The target is the putative Se/S carrier protein-like domain-containing protein from Dehalobacter, possibly a single domain of it.

Target sequence: MTSSENVALVFSSVHQTLEAEDLLNSGSWPFVLIPVPPSINQGCGLAIQIACSDQQGVEAYLEQYDILPLKAVRMD

Starting antibody Fv, numbered sequentially along each chain: VH: EVQLQQSGVELVRAGSSVKMSCKASGYTFTDHRMNWVKQRPGQGLEWIGYNDPGTGETAYNEKFKGKTTLTVDKSSSTAYMQLRSLTSEDSAVYFCARRDKVEKVLLMAYWGQGTTLTVSS VL: DIQMTQIPSSLSASLGDRVSISCRASQDIFKLLNWYQQKPDGTIKLLIYFANKLLSGVPSRFSGSGSGTDYSLTISNLEQEDIATYFCQQFLSTPYTFGGGTKLEIK

Predicted complex (target, then binder):
């Protein structure tokens, strides 16, 4: 397997991470709340893990609520 | 109240260029992207692009890249669209539409009345 | 670019009828789809966002449904003011493409 099946969305604050979690729940998106990957020194210590196949849709959905992650990190 | 007032009917010759305006009121102009949409008779709506007056960012539908230039004047709260090298294919109604927070969602809910452009040979 | 195919291009119906308009995307758009109404005077209004969420102030006889690539707008109990052209638009990615439109006429 040469590519990750999951991606972690990293946000600037706990507040924004929890807002994103609430929005993903209301949109019935599958996700898991995880600790920020060890290679990342940004954000609030929490990240949202989603399937790579959902990344485009999740990012576009959150953008409609004016919520943009700092970065999306492929999980290996 | 949010209002988008577009400039009036334009009749121009093929080969020339035109610059139309969309004056915004009732909100903070720099907080929201201004979208532009083309409607030819019988061909529906085409998204042209947007300008973000707060960041200066622009995005263009590739079909309209090279044909259009989207700019803003923050001091007058006015968005502009310039069309160059006009042909009859450019004859259409052009709308500005603001993406704004409605029910907590950024939606293209506020539309100008449209500017009718007629290109004559 | 994501292509949006809207069917039918026009339709004629009677007051009180129920009609449905189809919108198909060339790929999964994850319900990131809006419906607009353009009145004969040219004014454009947003009706439905996220495929099935009715904007406040829009009559409840309008409803949206669908997922994946297939979406529809349903109008029940047609009224005279429903004479308009209806458009879908995807919001997954730029360019934010529209369907070709459906012109509704009432006999």
């Amino acid at each position: 397997m040469t590519s990750s099946e999951n991606v972690a969305l990293v946000f600037s604050s706990v507040h924004q991470t929890l807002e994103a979690e609430d929005l993903l729940n209301s949109g019935s998106w599958p996700f898991v709340l995880i600790p920020v990957p060890p290679s990342i020194n940004q954000g609030c210590g929490l990240a949202i893990q989603i399937a790579c196949s959902d990344q485009q849709g999740v990012e576009a959905y959150l953008e409609q609520y004016d919520i943009l992650p700092l970065k999306a990190v492929r999980m290996d | 109240e949010v209002q988008l007032q577009q400039s009036g009917v334009e009749l121009v010759r093929a080969g020339s260029s035109v610059k139309m305006s969309c004056k915004a009121s009732g909100y903070t102009f720099t907080d929201h992207r201004m979208n532009w949409v083309k409607q030819r008779p019988g061909q529906g709506l085409e998204w042209i692009g947007y300008n973000d007056p707060g960041t200066g960012e622009t995005a263009y539908n590739e079909k309209f890249k090279g044909k259009t230039t989207l700019t803003v004047d923050k001091s007058s709260s006015t968005a502009y669209m310039q069309l160059r090298s006009l042909t009859s294919e450019d004859s259409a109604v052009y709308f500005c539409a603001r993406r704004d927070k409605v029910e907590k969602v950024l939606l293209m809910a506020y539309w100008g009345q449209g500017t009718t452009l007629t290109v004559s040979s | 670019d994501i292509q949006m195919t809207q069917i039918p291009s026009s339709l004629s119906a009677s007051l009180g009828d129920r009609v449905s308009i189809s919108c198909r995307a060339s790929q999964d758009i994850f319900k990131l789809l809006n419906w607009y109404q353009q009145k004969p005077d040219g004014t454009i209004k947003l009706l439905i966002y996220f495929a099935n969420k009715l904007l406040s102030g829009v009559p409840s006889r309008f409803s949206g449904s669908g997922s994946g690539t297939d979406y529809s707008l349903t109008i029940s109990n047609l009224e005279q003011e429903d004479i308009a052209t209806y458009f879908c638009q995807q919001f997954l990615s730029t360019p934010y493409t529209f369907g070709g439109g459906t012109k509704l006429e009432i006999k």

Every structure described here, and every gain, loss or lack of change in binding, is a computed estimate rather than a measurement.

The first mutant changes heavy lysine 104 to leucine and light serine 93 to glutamine. It is far less likely to bind than the starting design, by the model. Heavy Lys104, in CDR-H3, only grazes the target's Gln64 and Tyr65, and light Ser93, in CDR-L3, only grazes Gln56. The mutant cannot be placed reliably on the target, and such faint original contacts do not explain why. The starting design remains the current lead.

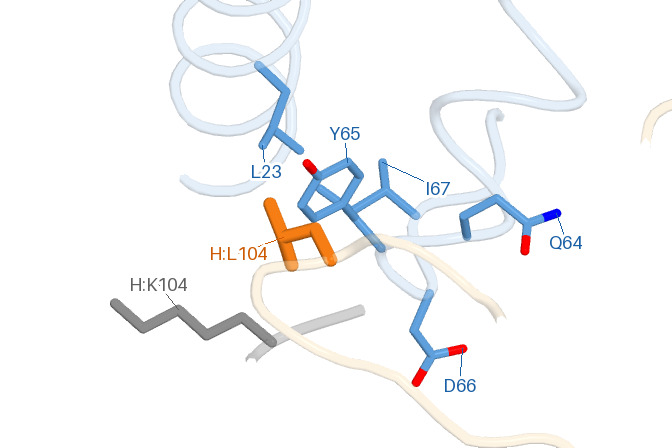
Heavy lysine 104 to leucine, overlaid on the starting pose near target Gln64, Tyr65 and Asp66, with the old side chain gray, the new one orange and target residues blue. Each close-up shows one of several predicted models, with close polar atoms joined by dashes; the text counts only contacts that most of the models share.

Changing heavy lysine 104 to glycine and heavy leucine 106 to arginine is predicted to boost binding. Leu106, also in CDR-H3, packs against target Gln64 and Asp66, and its backbone hydrogen-bonds to that of Gln64. Arginine preserves all this and adds a salt bridge to Asp66, since its long side chain offers both a packing surface and a positive tip. Gly104 stays at the fringe of the interface. The salt bridge is a plausible source of the gain, although the glycine may contribute. This mutant becomes the current lead.

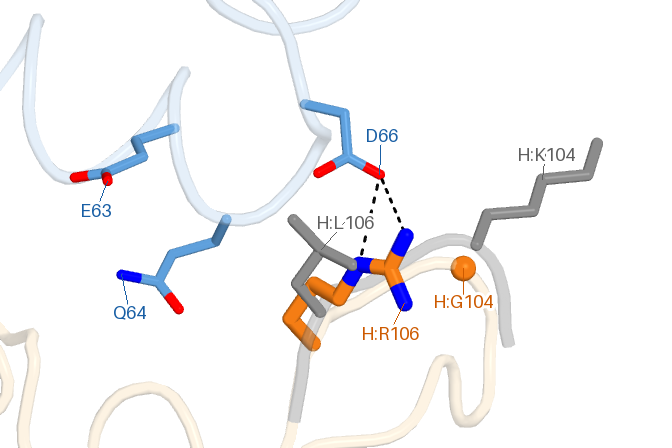
Heavy leucine 106 to arginine and heavy lysine 104 to glycine, with target Glu63, Gln64 and Asp66.

With heavy histidine 32 changed to serine and light threonine 94 to leucine, computed binding goes up. Neither position, in CDR-H1 and CDR-L3 respectively, holds a steady contact with the target before or after. Elsewhere, light Leu32 gains packing against target Gly57, and light Phe91 against Gln64. The effect may be an indirect adjustment of the loops, and it cannot be assigned to either change. Both are carried forward.

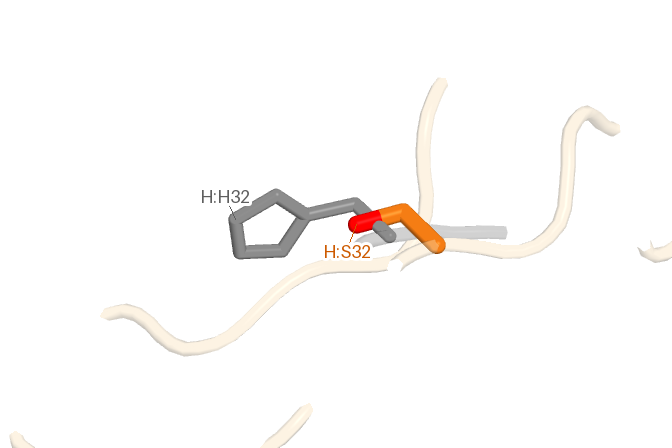
Heavy histidine 32 to serine, with no target residue near enough to draw.

The next mutant combines heavy valine 105 to alanine with light phenylalanine 30 to glycine, and is expected to be a weaker binder than the current lead. Alanine still packs against target Tyr65, as the valine does. In CDR-L1, however, the ring of Phe30 lies against target Trp29 and Gly57, whereas glycine merely brushes Trp29. Other contacts shift: heavy Arg99 trades a hydrogen bond to Gln64 for a salt bridge to Glu63, light Phe50 moves from Gln64 toward Gly27 and Trp29, and light Leu32 leaves Ala60. Losing the ring is the likelier cost, though it is not tested alone. Neither change is kept.

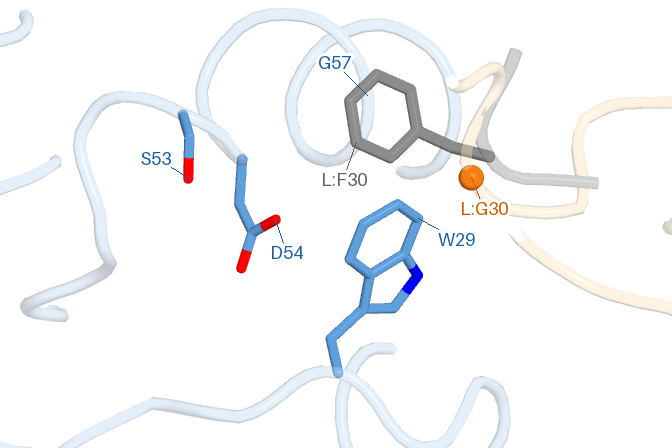
Light phenylalanine 30 to glycine, with target Trp29, Ser53, Asp54 and Gly57.

Heavy arginine 99 to asparagine, together with heavy arginine 106 to asparagine, is predicted to be very harmful. In the current lead, Arg99 of CDR-H3 hydrogen-bonds to target Gln64, but the shorter asparagine finds no steady partner. Asn106 retains the backbone hydrogen bond and packing with Gln64 and adds a hydrogen bond to that residue's backbone. At Asp66, however, a hydrogen bond replaces the salt bridge and packing. Light Leu32 also loses Gly57. Neutral amides appear to be poor substitutes for the reach and charge of arginine here, and the lead stands.

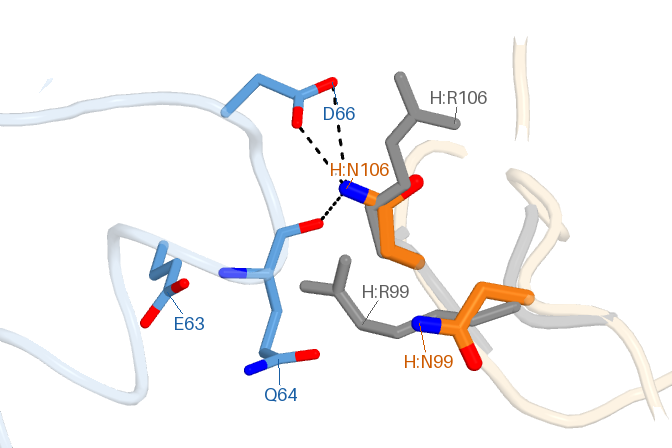
Heavy arginines 99 and 106, each changed to asparagine, with target Glu63, Gln64 and Asp66.

When heavy arginine 33 becomes methionine and heavy arginine 106 returns to leucine, computed binding goes down sharply. Arg33, in CDR-H1, forms a salt bridge with target Glu63. Methionine is also long and flexible, but it is uncharged and makes no lasting contact. Leu106 keeps its hold on Gln64 while giving up Asp66. The mutant thus withdraws positive charge from both acidic residues, which probably accounts for the drop, and it is set aside.

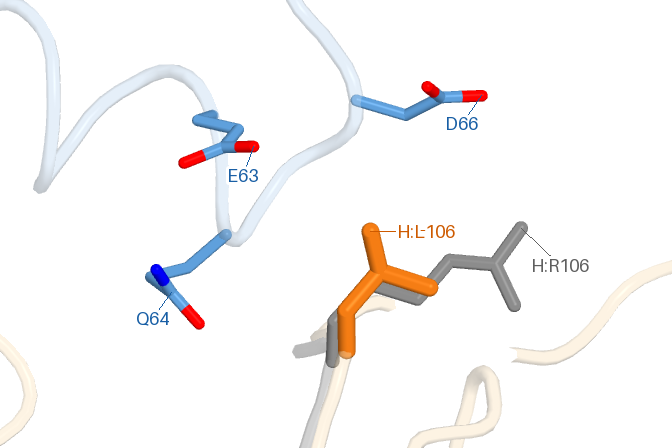
Heavy arginine 106 to leucine, with target Glu63, Gln64 and Asp66.

Light phenylalanine 91 to threonine, in CDR-L3, is predicted to be helpful. Phe91 packs against target Gln64, whereas the smaller threonine only skims Gln64 and Ala60. Around it, heavy Arg99 exchanges its hydrogen bond to Gln64 for a salt bridge with Glu63, heavy Val105 gains packing on Gln64, and light Phe30 reaches Ser53. Light Phe50 lets go of Gln64 and Tyr65. Removing the ring seems to let neighboring residues settle into a better arrangement, so a side chain that touches the target is not necessarily an asset. The mutant becomes the current lead.

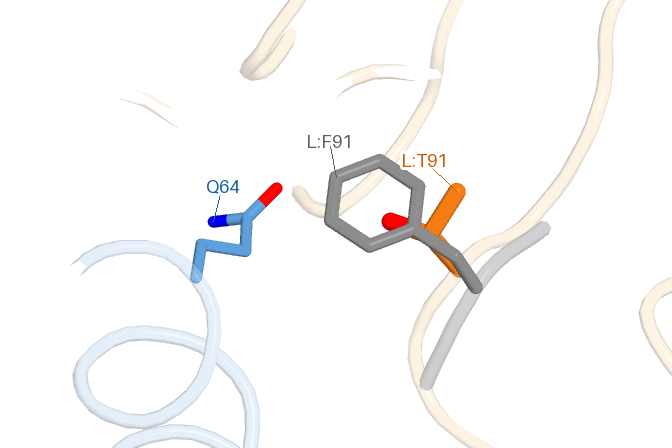
Light phenylalanine 91 to threonine, with target Gln64.

Changing light phenylalanine 50 to tyrosine makes the antibody much less likely to bind, by the model. Phe50, in CDR-L2, nestles against target Gly27, Trp29 and Tyr61, and with tyrosine no dependable pose emerges. The only addition is a hydroxyl group, so this largely aromatic patch may lack either the room or a hydrogen-bonding partner for it. Phenylalanine stays.

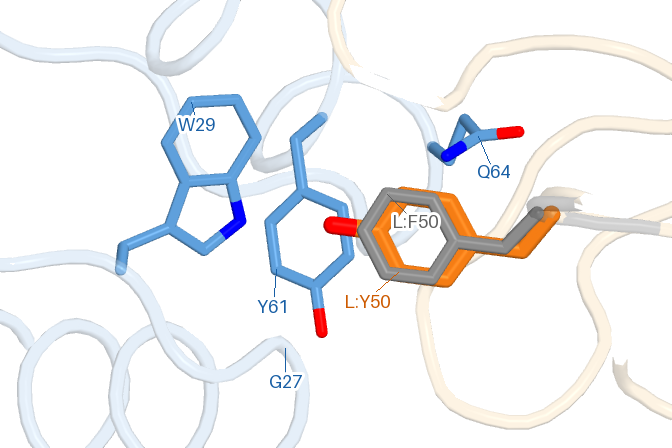
Light phenylalanine 50 to tyrosine, overlaid on the lead's pose with target Gly27, Trp29, Tyr61 and Gln64.

Heavy valine 105 to isoleucine leaves computed binding about the same. Both branched, nonpolar side chains pack against target Gln64 and Tyr65. The extra carbon is apparently accommodated without finding anything new to touch, and the current lead keeps its valine.

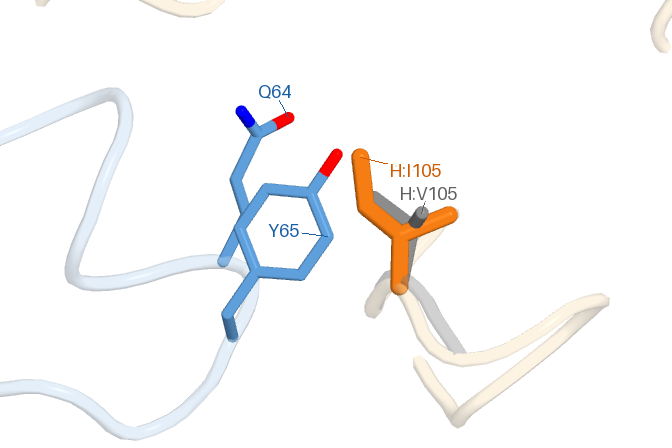
Heavy valine 105 to isoleucine, with target Gln64 and Tyr65.

A mutant with heavy arginine 99 changed to histidine and heavy glycine 104 to tyrosine is expected to be a far weaker binder. Histidine, shorter and mostly uncharged at neutral pH, loses the salt bridge to target Glu63 and forms no steady contact in its place. Tyr104, for all its bulk, touches Gln64 and Tyr65 as faintly as glycine does. The lost bridge is the visible cost, but the tyrosine could also disturb the loop. The lead is unchanged.

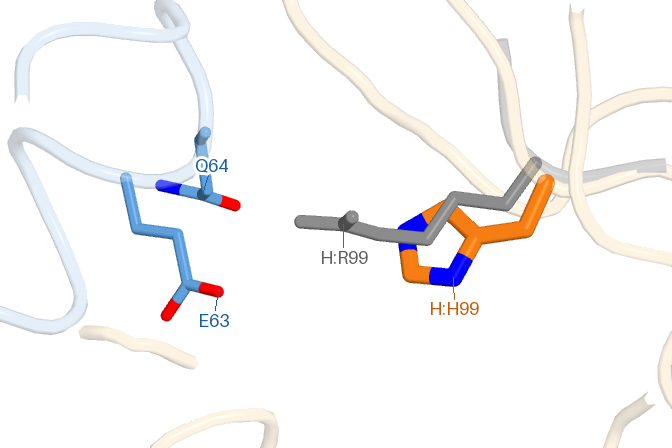
Heavy arginine 99 to histidine, with target Glu63 and Gln64.

Pairing heavy glycine 104 to valine with light leucine 92 to serine is predicted to diminish binding severely. Leu92, in CDR-L3, packs against target Gln56, while Gly104 sits at the margin of Gln64 and Tyr65. The mutant has no reliable placement. Serine offers less packing surface than leucine, and branched valine restricts a backbone that glycine leaves flexible, so either could be responsible. Neither is adopted.

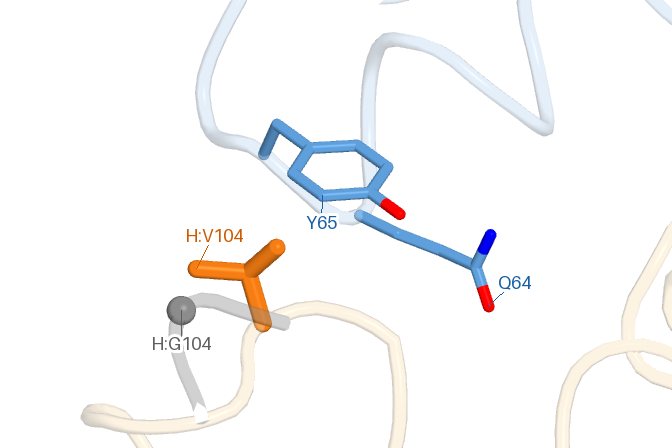
Heavy glycine 104 to valine, overlaid on the lead's pose with target Gln64 and Tyr65.

For light leucine 32 to glutamate with light leucine 92 to proline, computed binding falls steeply. Leu32, in CDR-L1, covers Gly57, Ala60 and Tyr61 on a target helix, and Leu92 rests on nearby Gln56. No convincing complex is modelled once they are replaced. Glutamate would press a charge against a mostly nonpolar surface, and proline could distort CDR-L3. The current lead retains both leucines.

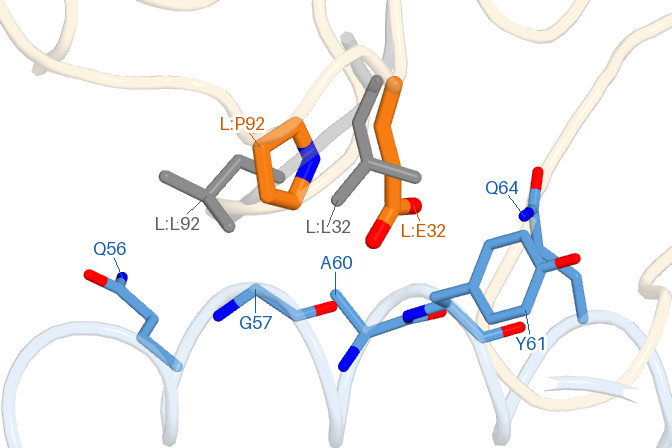
Light leucine 32 to glutamate and light leucine 92 to proline, overlaid on the lead's pose with target Gln56, Gly57, Ala60, Tyr61 and Gln64.

Light lysine 53 to glutamate, combined with light threonine 91 back to phenylalanine, is predicted to be harmful. Lys53, in CDR-L2, just reaches target Ser26, and glutamate has no steady contact. Phe91 again packs on Gln64, and the earlier rearrangement reverses: heavy Arg99 leaves Glu63 for Gln64, heavy Val105 loses Gln64, light Phe30 loses Ser53, and light Phe50 regains Gln64 and Tyr65. The returning ring could explain the decline by itself, leaving the role of the glutamate uncertain. The lead stays as it is.

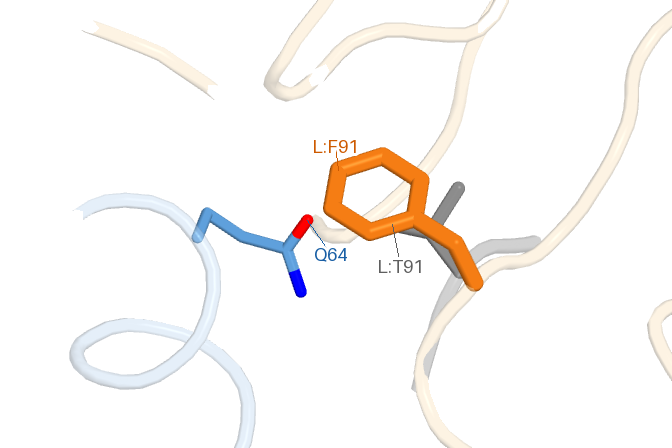
Light threonine 91 to phenylalanine, with target Gln64.

Changing the framework residue light tyrosine 49 to lysine gives what is expected to be a much weaker binder. Either side chain makes only glancing contact with target Tyr65. The losses appear elsewhere, as heavy Lys101 of CDR-H3 gives up its salt bridge to Asp66 and light Phe30 its packing on Asp54. The tyrosine may therefore support the binding loops in a way that a flexible, charged lysine cannot. It is retained.

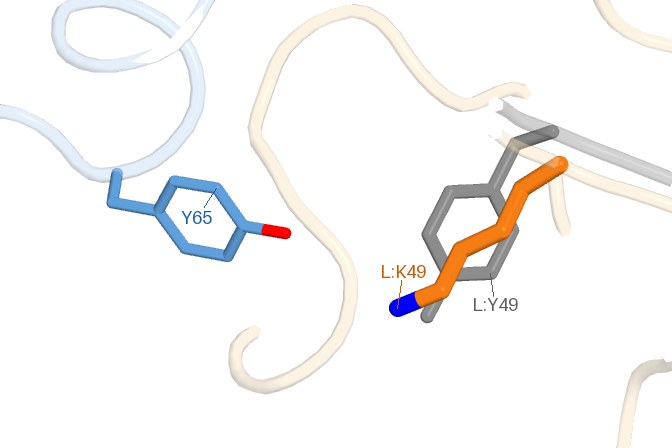
Light tyrosine 49 to lysine, with target Tyr65.

Heavy arginine 33 to alanine is predicted to diminish binding greatly. Alanine has neither the length nor the charge to form the salt bridge with target Glu63, and the mutant finds no trustworthy pose. Because this change is made alone, it shows that the model depends on Arg33, in agreement with the earlier methionine mutant. The current lead is kept.

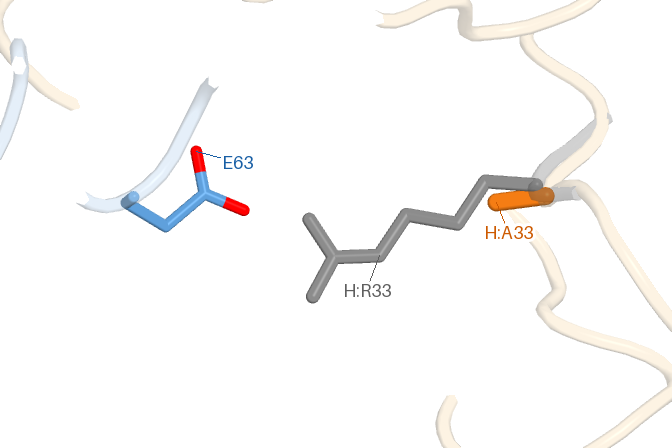
Heavy arginine 33 to alanine, overlaid on the lead's pose with target Glu63.

The best design overall carries heavy histidine 32 to serine, lysine 104 to glycine and leucine 106 to arginine, with light phenylalanine 91 to threonine and threonine 94 to leucine. It is predicted to bind far better than the starting design, through a confidently modelled interface.

Its sequence: VH: EVQLQQSGVELVRAGSSVKMSCKASGYTFTDSRMNWVKQRPGQGLEWIGYNDPGTGETAYNEKFKGKTTLTVDKSSSTAYMQLRSLTSEDSAVYFCARRDKVEGVRLMAYWGQGTTLTVSS VL: DIQMTQIPSSLSASLGDRVSISCRASQDIFKLLNWYQQKPDGTIKLLIYFANKLLSGVPSRFSGSGSGTDYSLTISNLEQEDIATYFCQQTLSLPYTFGGGTKLEIK

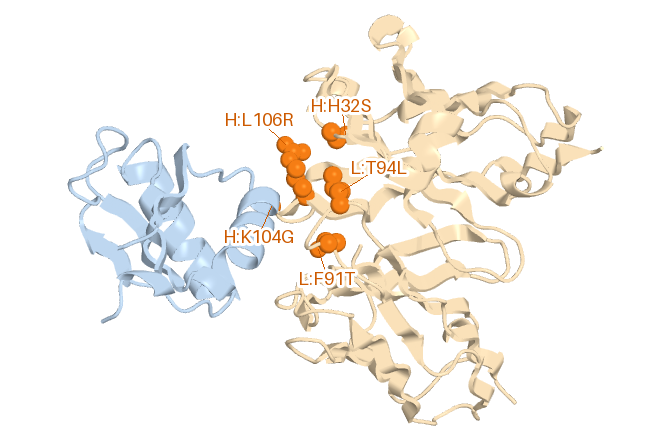
The whole final complex, with the target pale blue, the antibody pale orange and side chains that differ from the start as orange spheres.

Against this target, the predictions favor long, positive heavy-chain side chains facing the acidic residues: Arg33 and Arg99 at Glu63, and Lys101 and Arg106 at Asp66. Heavy residue 106 also pairs its backbone with that of target Gln64, while valine or isoleucine at heavy 105 suits Gln64 and Tyr65. From the light chain, they favor nonpolar packing, with Phe30 against target Trp29, Ser53, Asp54 and Gly57, Phe50 against Gly27, Trp29 and Tyr61, Leu32 against Gly57, Ala60 and Tyr61, and Leu92 against Gln56. The support for light 30, 32 and 92 comes only from paired changes, as does that for glycine at heavy 104.

The predictions argue against neutralizing the heavy-chain arginines, adding a hydroxyl to light Phe50, or introducing polarity and charge into the light chain's packing surface. They also favor a small threonine over a bulky ring at light 91, and tyrosine over lysine at light 49, although the favored residues scarcely touch the target.